Side-chain recognition between a nanobody and a bacterial nitroreductase

The target is a bacterial nitroreductase: MTAIGWNQKTIEEFHAKQGRGVGPWRDNLLLLTAKGVKSGDEITTPLVFRKDGDHYVVVASKGGAPHHPQWLHNLEANPIVEIELAKDGGTETFKAKAKPIMSGPERDRLYEHLSEVWPGFRDYQQRTERTIPVVVLERVPG

The starting binder is a nanobody, numbered sequentially along its chain: QVQLQESGGGLVQAGGSLRLSCAASGNTYALDDAGWYRQAPGKEREFVAAILFSGTTFYADSVKGRFTISRDNAKNTVYLQMNSLKPEDTAVYYCASFAEEYWGQGTQVTVSS

Predicted starting complex, target first:
Amino acid sequence: MTAIGWNQKTIEEFHAKQGRGVGPWRDNLLLLTAKGVKSGDEITTPLVFRKDGDHYVVVASKGGAPHHPQWLHNLEANPIVEIELAKDGGTETFKAKAKPIMSGPERDRLYEHLSEVWPGFRDYQQRTERTIPVVVLERVPG
Amino acid sequence: QVQLQESGGGLVQAGGSLRLSCAASGNTYALDDAGWYRQAPGKEREFVAAILFSGTTFYADSVKGRFTISRDNAKNTVYLQMNSLKPEDTAVYYCASFAEEYWGQGTQVTVSS
């Protein structure tokens, strides 16, 4: 199954369960929708997240692969994204400004913060020489 | 590209056991974070079990206590031991690499009453 088919099945489960109890990630997924740099089409990616203060944080891992995932490139080109996550018995959808943090102590802190909910991230960083970026998602006021 | 090959499926009577295997080739880390999904005819593919590099395991409620996931790093292989099988366990079982975001081709398990 292709990477697109993998994501589509996870997105279907996310919607069926309103963002809760999804696969092994349970309640720790959000859906990020960004405009594709090549096609211009909106592309939705399920991502493990954690809240940090008033922001949401995800990582641009691809299981420790040597190259950054396409969704990171998409949001670098179009940093206003749409986020869907579980809230109050349903889901909430809102616009957010995406800010990648490519390296440094704040990246390290946030990466470890996320590794607490998905320990596999520690393994992924060890598998690659690239520093896996984190992305901070700040809600855009309505 | 990683390749995942499932084996061990077959026909078994209710109450019986099967052990599924998933061997990876193409890299040595594809099964460090691995799992099993299944899809019965006319149903959505559903999560069954996962094992992380640390050894942490996860199970769907419907299989907890009956199925056990394990990994043999020397053989680059993940196993699913399925005990106390029921007809509702009938499905194609797919090995999954969470690290590579990839599925195997599947192996059929059929549990007769």

All structures and binding effects described here are computed predictions rather than measurements.

The first candidate changes Asp33 to Asn in the binder's CDR1, and the predicted binding call is no change. Asp33 forms a salt bridge with target Arg127 and packs against and hydrogen-bonds to target Tyr124, but lies near the like charge of target Asp123. The neutral amide gives up these contacts and hydrogen-bonds to Asp123 instead. Lost attraction and relieved repulsion may roughly cancel, and the starting design remains the baseline.

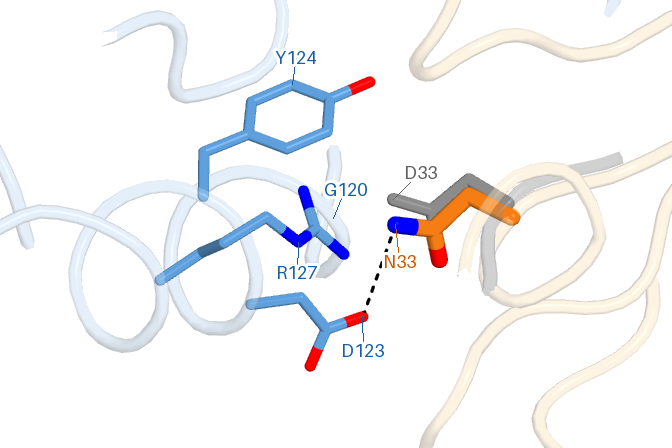
Asp33 to Asn near target Asp123, Tyr124 and Arg127, with the old side chain gray, the new one orange and target residues blue. Each close-up shows one of several predicted models, with close polar atoms joined by dashes; the text counts only contacts that most of the models share.

Tyr29 to Phe, also in CDR1, has a favorable predicted effect on binding. Neither ring makes steady contact with the target, so local contacts do not explain why removing the hydroxyl helps. Elsewhere, binder Trp103 gains packing against target Lys9. This candidate becomes the baseline.

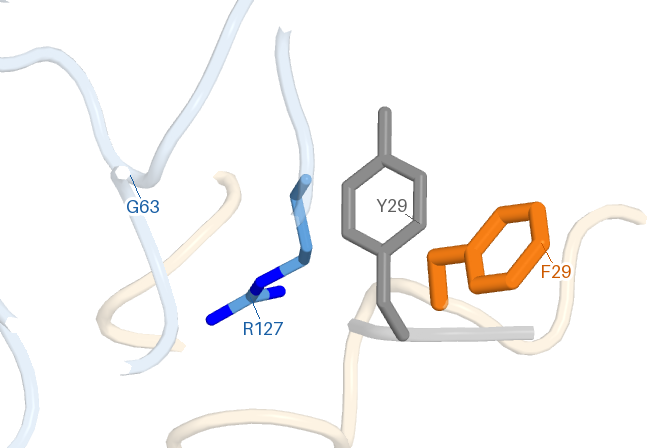
Tyr29 to Phe, with target Gly63 and Arg127.

Ala99 to Asp, in CDR3, greatly weakens predicted affinity. The alanine has no steady target contact, yet with aspartate the nanobody cannot be placed on the target with confidence. The contacts offer no explanation, although a carboxylate needs more room and hydration than a methyl group. Ala99 stays.

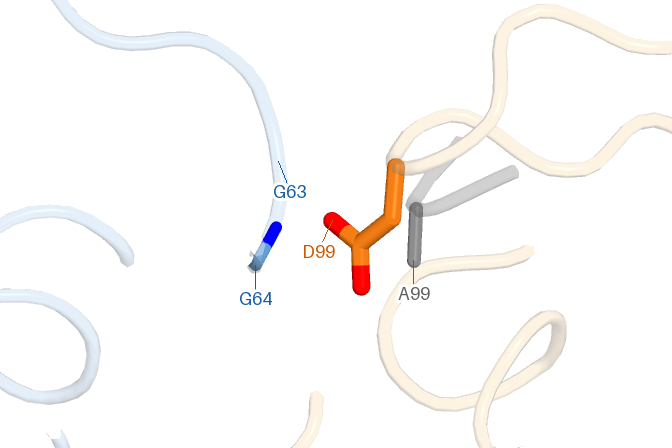
Ala99 to Asp, with target Gly63 and Gly64.

Under Glu101 to Phe, in CDR3, computed binding is essentially unaffected. Both side chains pack against target Trp6, while binder Arg45 loses its packing on target Lys9. An aromatic partner for the indole brings no net advantage, and the baseline keeps Glu101.

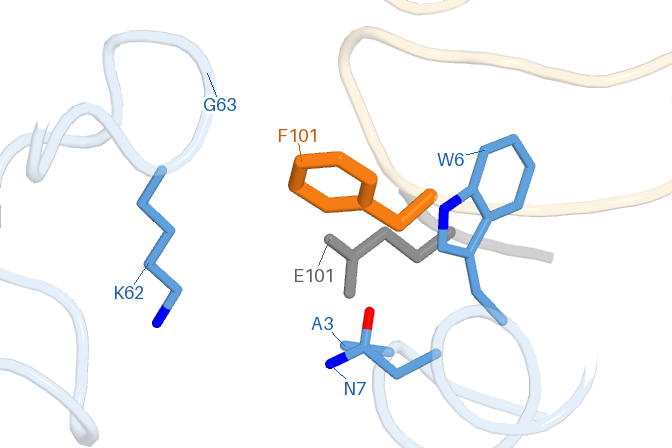
Glu101 to Phe, with target Trp6, Asn7, Lys62 and Gly63.

Combining Ala99 to Asp with Glu101 to Phe likely gives a far poorer binder than the baseline. No reliable binding geometry emerges. Since the aspartate alone behaves the same way and the phenylalanine alone is tolerated, Asp99 is the probable cause. Neither is retained.

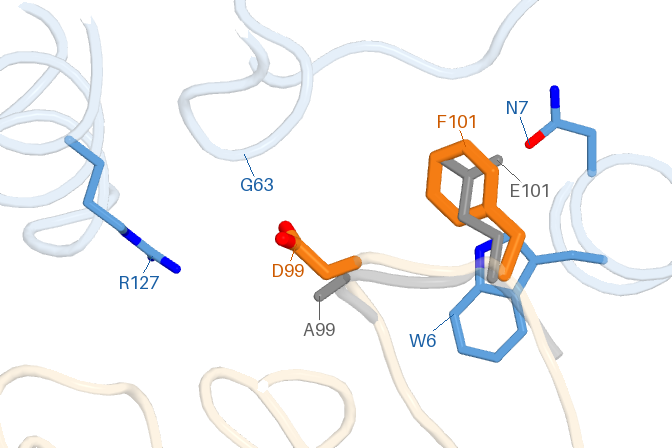
Ala99 to Asp and Glu101 to Phe, overlaid on the earlier design's pose, with target Trp6, Asn7, Gly63 and Arg127.

For Glu101 to Asp, the predicted call is a loss. The shorter acid still touches target Trp6, adds packing on target Gly5, and hydrogen-bonds to the backbone of target Trp6 and Asn7. These bonds may not repay the cost of taking water from a carboxylate held so close to the target. Glutamate and phenylalanine both offer more nonpolar surface, which may suit this spot better. The baseline stands.

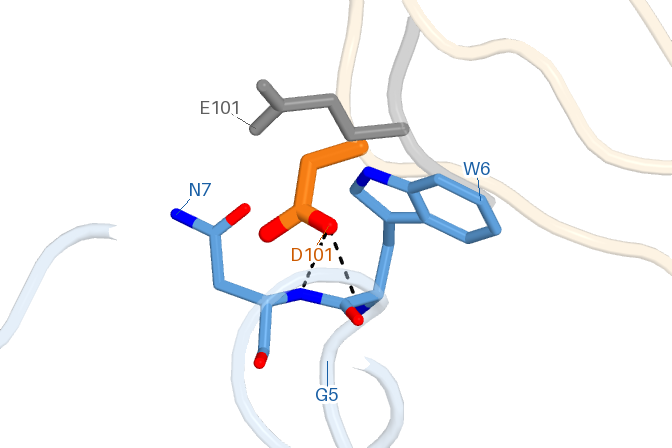
Glu101 to Asp, with target Gly5, Trp6 and Asn7.

Ser54 to Gly with Phe58 to Ile, both in CDR2, has a null predicted effect. Position 54 only grazes target Asp123 in either form, and isoleucine takes over the ring's packing on target Pro24 and Trp118. The nanobody shifts: its Phe53 reaches target Arg127 and its Tyr59 makes a backbone hydrogen bond to target Arg26, but its Phe98 leaves target Trp25. The exchanges appear to balance, and the pair is set aside.

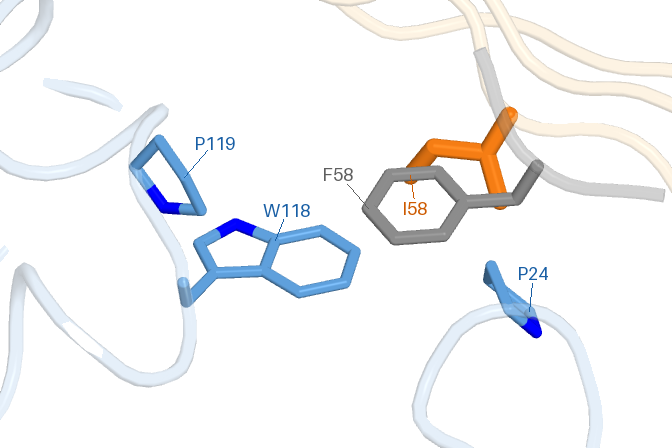
Phe58 to Ile, with target Pro24, Trp118 and Pro119.

Leu52 to Tyr, in CDR2, sharply lowers predicted affinity. Leucine rests against target Trp118, whereas the tyrosine candidate finds no dependable pose. The site probably cannot accommodate a long, rigid ring with a polar tip. Leu52 is kept.

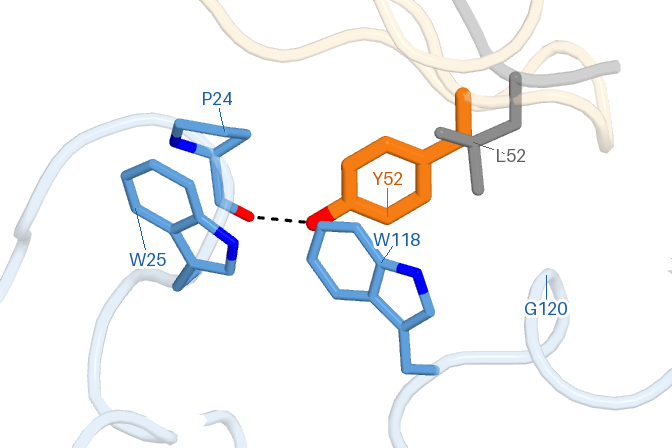
Leu52 to Tyr, with target Pro24, Trp25, Trp118 and Gly120.

Under Ser54 to Asp with Phe58 to Tyr, modelled binding is far better. Tyr58 preserves the packing on target Pro24 and Trp118, and position 54 moves its glancing contact from target Asp123 to Pro119. Binder Phe53 now packs on target Pro119 and Gly120, and binder Ala99 on target Gly63, though binder Asp33 loses its hydrogen bond to target Tyr124. Closer seating of CDR2 and CDR3 may account for the gain, but neither substitution can be credited separately. Both enter the baseline.

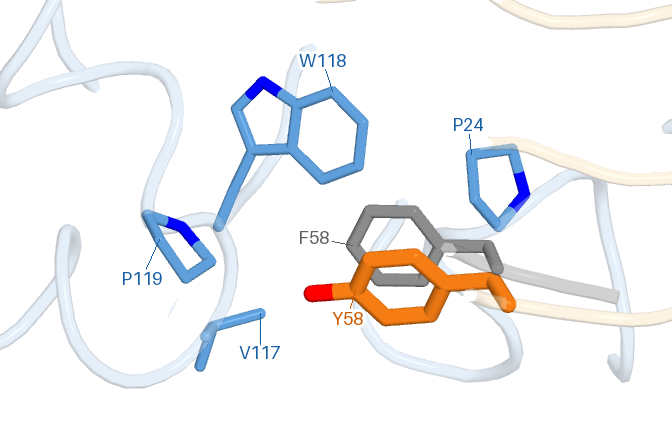
Phe58 to Tyr, with target Pro24, Val117, Trp118 and Pro119.

Glu101 to Phe with Tyr102 to Thr, both in CDR3, likely makes a poorer binder than this baseline. Phe101 extends beyond target Trp6 to Lys62 and Gly63, while binder Ala99 loses its contact with that glycine. Either residue at 102 merely brushes target Met1 and Trp6. The new ring may unseat Ala99, although the paired change leaves the cause uncertain. The candidate is dropped.

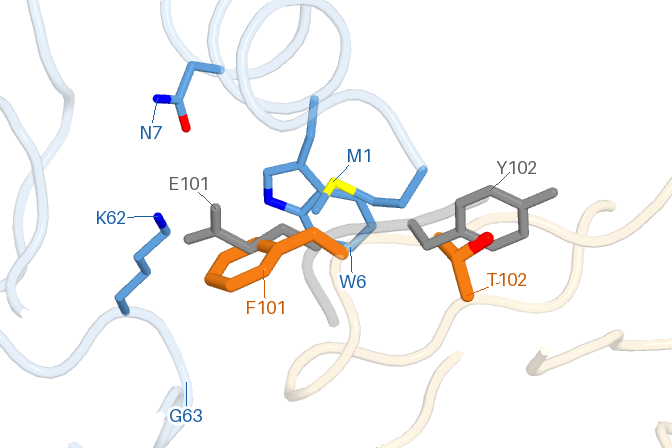
Glu101 to Phe and Tyr102 to Thr, with target Met1, Trp6, Lys62 and Gly63.

The computed call for Leu52 to Ile is a loss. Both isomers pack on target Trp118 and Pro119, but binder Ala99 again parts from target Gly63. Branching nearer the backbone may alter how the nanobody sits. Taken with the tyrosine result, this suggests that position 52 selects for shape as well as hydrophobicity, and leucine remains.

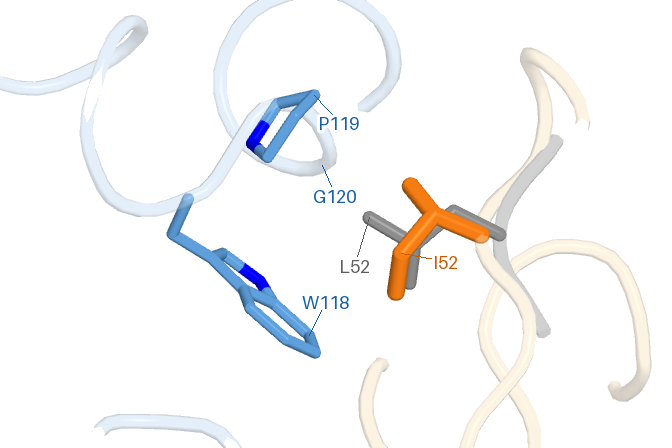
Leu52 to Ile, with target Trp118, Pro119 and Gly120.

Ala99 to Asp with Glu101 to Phe, now on the current baseline, has a strongly unfavorable predicted effect. Here Ala99 packs against target Gly63 and Tyr124, and Glu101 against target Trp6. With both replaced, the pose is again unresolved, consistent with a charge fitting badly in the methyl group's place. The baseline is unchanged.

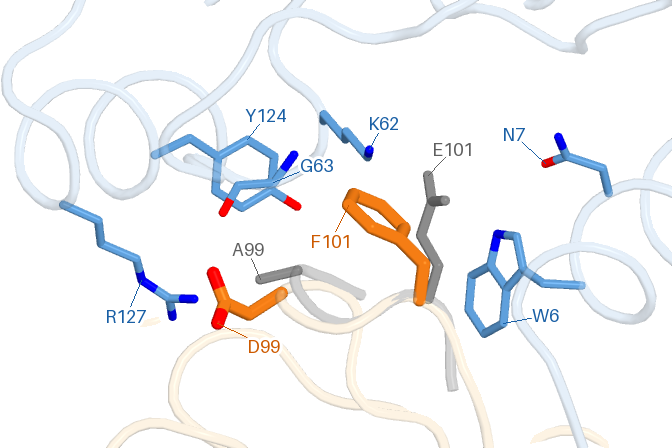
Ala99 to Asp and Glu101 to Phe, overlaid on the earlier design's pose, with target Trp6, Lys62, Gly63, Tyr124 and Arg127.

Asp32 to Tyr in CDR1, together with Ala99 to Asp, weakens predicted affinity. Tyr32 removes a like charge near target Asp123 and packs on target Arg127. Asp99 forms a salt bridge with that arginine and still touches target Tyr124, but loses target Gly63, while binder Phe53 leaves target Pro119 and Gly120. Removing one acid may soften the cost of adding another, though Tyr32 is not tested alone. Neither is carried forward.

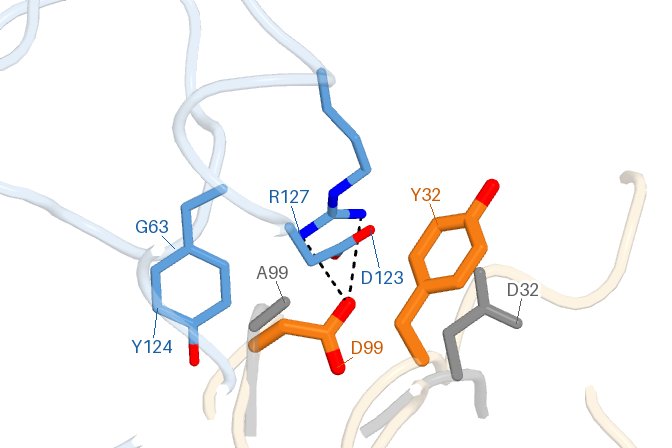
Asp32 to Tyr and Ala99 to Asp, with target Gly63, Asp123, Tyr124 and Arg127.

Under Asp33 to Asn with Tyr102 to Thr, predicted binding is better. Asn33 trades the salt bridge with target Arg127 for a hydrogen bond to target Asp123, removing a repulsion as it does so. Thr102 makes only slight contact with target Trp6. Because Asp33 no longer hydrogen-bonds to target Tyr124 in this baseline, it may now be cheaper to replace, but a contribution from Thr102 cannot be excluded. The pair is adopted as the baseline.

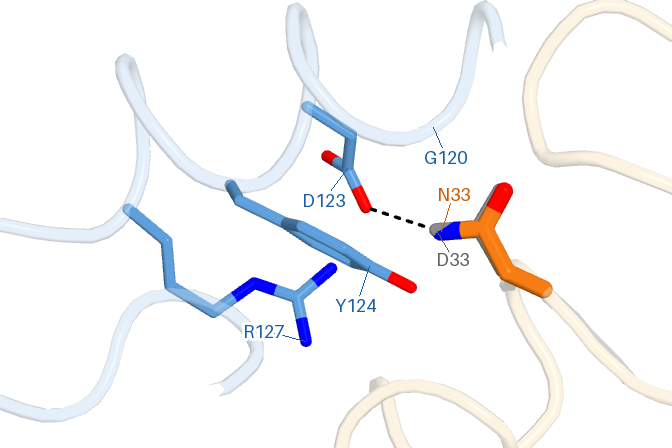
Asp33 to Asn, with target Gly120, Asp123, Tyr124 and Arg127.

Ala99 to Asp alone likely yields a much poorer binder than this baseline. The aspartate packs on and hydrogen-bonds to target Tyr124 and pairs with target Arg127, and binder Glu101 gains a salt bridge with target Lys62. However, position 99 loses target Gly63 and brings negative charge close to target Asp123. Repulsion and desolvation plausibly outweigh the new polar bonds. Ala99 is retained.

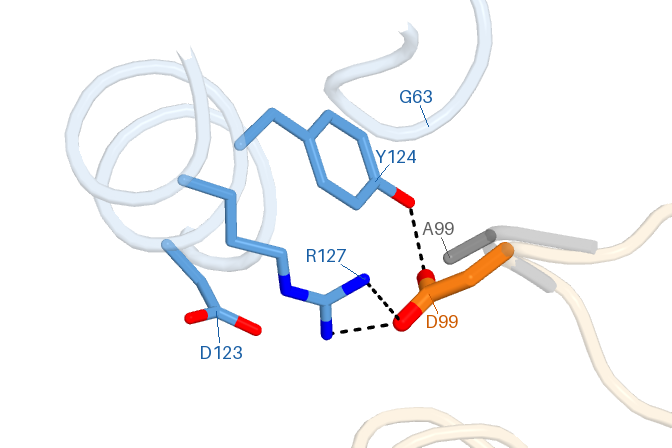
Ala99 to Asp, with target Gly63, Asp123, Tyr124 and Arg127.

For Asn33 to Asp with Ala50 to Val in CDR2, the predicted call is a large loss. Position 33 exchanges its hydrogen bond to target Asp123 for packing and a hydrogen bond on target Tyr124. Valine packs against target Pro24, which alanine hardly reaches. Meanwhile, binder Phe53 loses target Pro119 and Gly120, and binder Arg45 loses target Lys9. The added bulk may prop the surfaces apart, but its effect cannot be separated from that of the restored charge. Both are discarded.

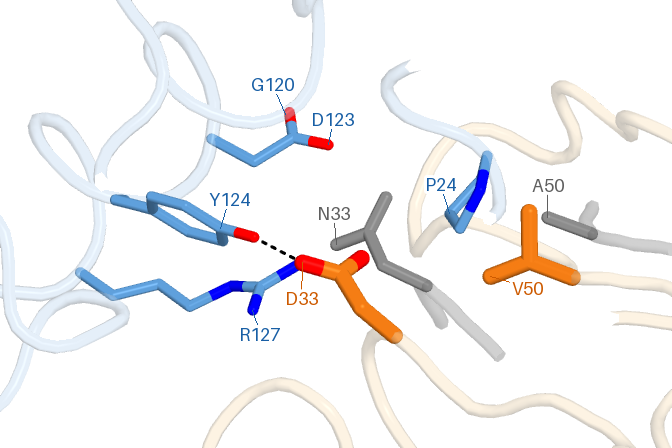
Asn33 to Asp and Ala50 to Val, with target Pro24, Asp123, Tyr124 and Arg127.

Phe53 to Arg, in CDR2, has no appreciable computed effect on binding. The phenyl ring lies across target Pro119, Gly120 and Asp123. Arginine keeps only Asp123, with which it adds a salt bridge. Charge pairing apparently compensates for the lost packing without exceeding it, and Phe53 stays.

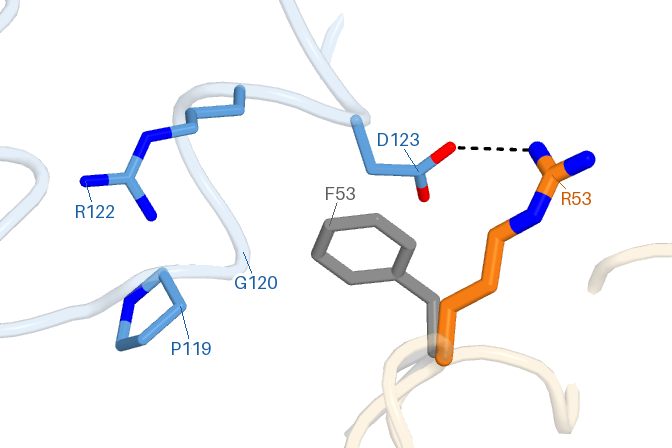
Phe53 to Arg, with target Pro119, Gly120, Arg122 and Asp123.

Thr102 to Val leaves predicted affinity about as it is. These similarly shaped side chains both just skim target Trp6, so the threonine hydroxyl seems to matter little. The baseline keeps Thr102.

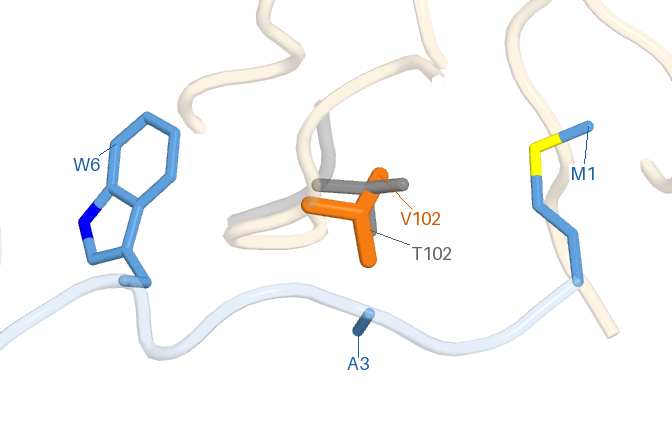
Thr102 to Val, with target Met1, Ala3 and Trp6.

The best design overall carries Tyr29 to Phe, Asp33 to Asn, Ser54 to Asp, Phe58 to Tyr and Tyr102 to Thr. It is predicted to bind far better than the starting nanobody, with a confidently modelled interface.

Its sequence is: QVQLQESGGGLVQAGGSLRLSCAASGNTFALDNAGWYRQAPGKEREFVAAILFDGTTYYADSVKGRFTISRDNAKNTVYLQMNSLKPEDTAVYYCASFAEETWGQGTQVTVSS

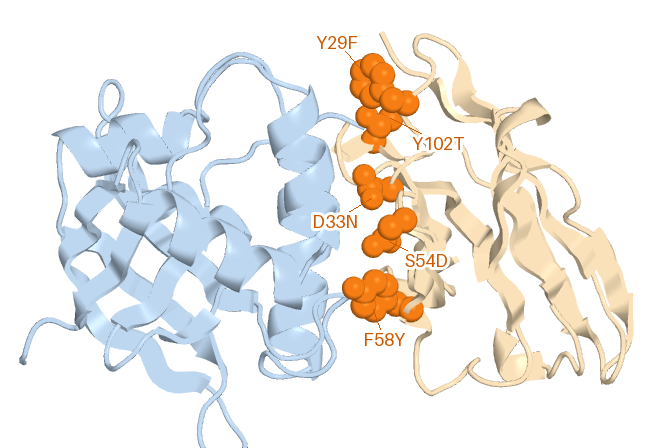
The final complex, with the target pale blue, the binder pale orange and the side chains that differ from the start as orange spheres.

The predictions favor a binder that fits closely around this target's tryptophans and prolines. Binder Ala96, Phe98, Glu101 and Trp103 gather on target Trp6, with Phe98 also reaching target Pro24, Trp25 and Trp118. Binder Phe47, Leu52, Phe53 and Tyr58 cover the patch formed by target Gly23, Pro24, Trp118, Pro119 and Gly120. Within the binder, the preferred residues are leucine at 52, tyrosine at 58 in company with aspartate at 54, and a small, uncharged alanine at 99 against target Gly63 and Tyr124. Position 53 accepts phenylalanine or arginine, and 102 threonine or valine.

On the target's charged helix, the favored arrangement has binder Phe29 and Asp32 meeting target Arg127, while neutral binder Asn33, adopted alongside Thr102, hydrogen-bonds to target Asp123. The predictions argue against binder aspartate at 99 or 101, tyrosine or isoleucine at 52, valine at 50 combined with aspartate at 33, and phenylalanine at 101 combined with threonine at 102. Extra salt bridges and hydrogen bonds are not by themselves a sign of stronger predicted binding, particularly when the packing of binder Phe53 or Ala99 is lost.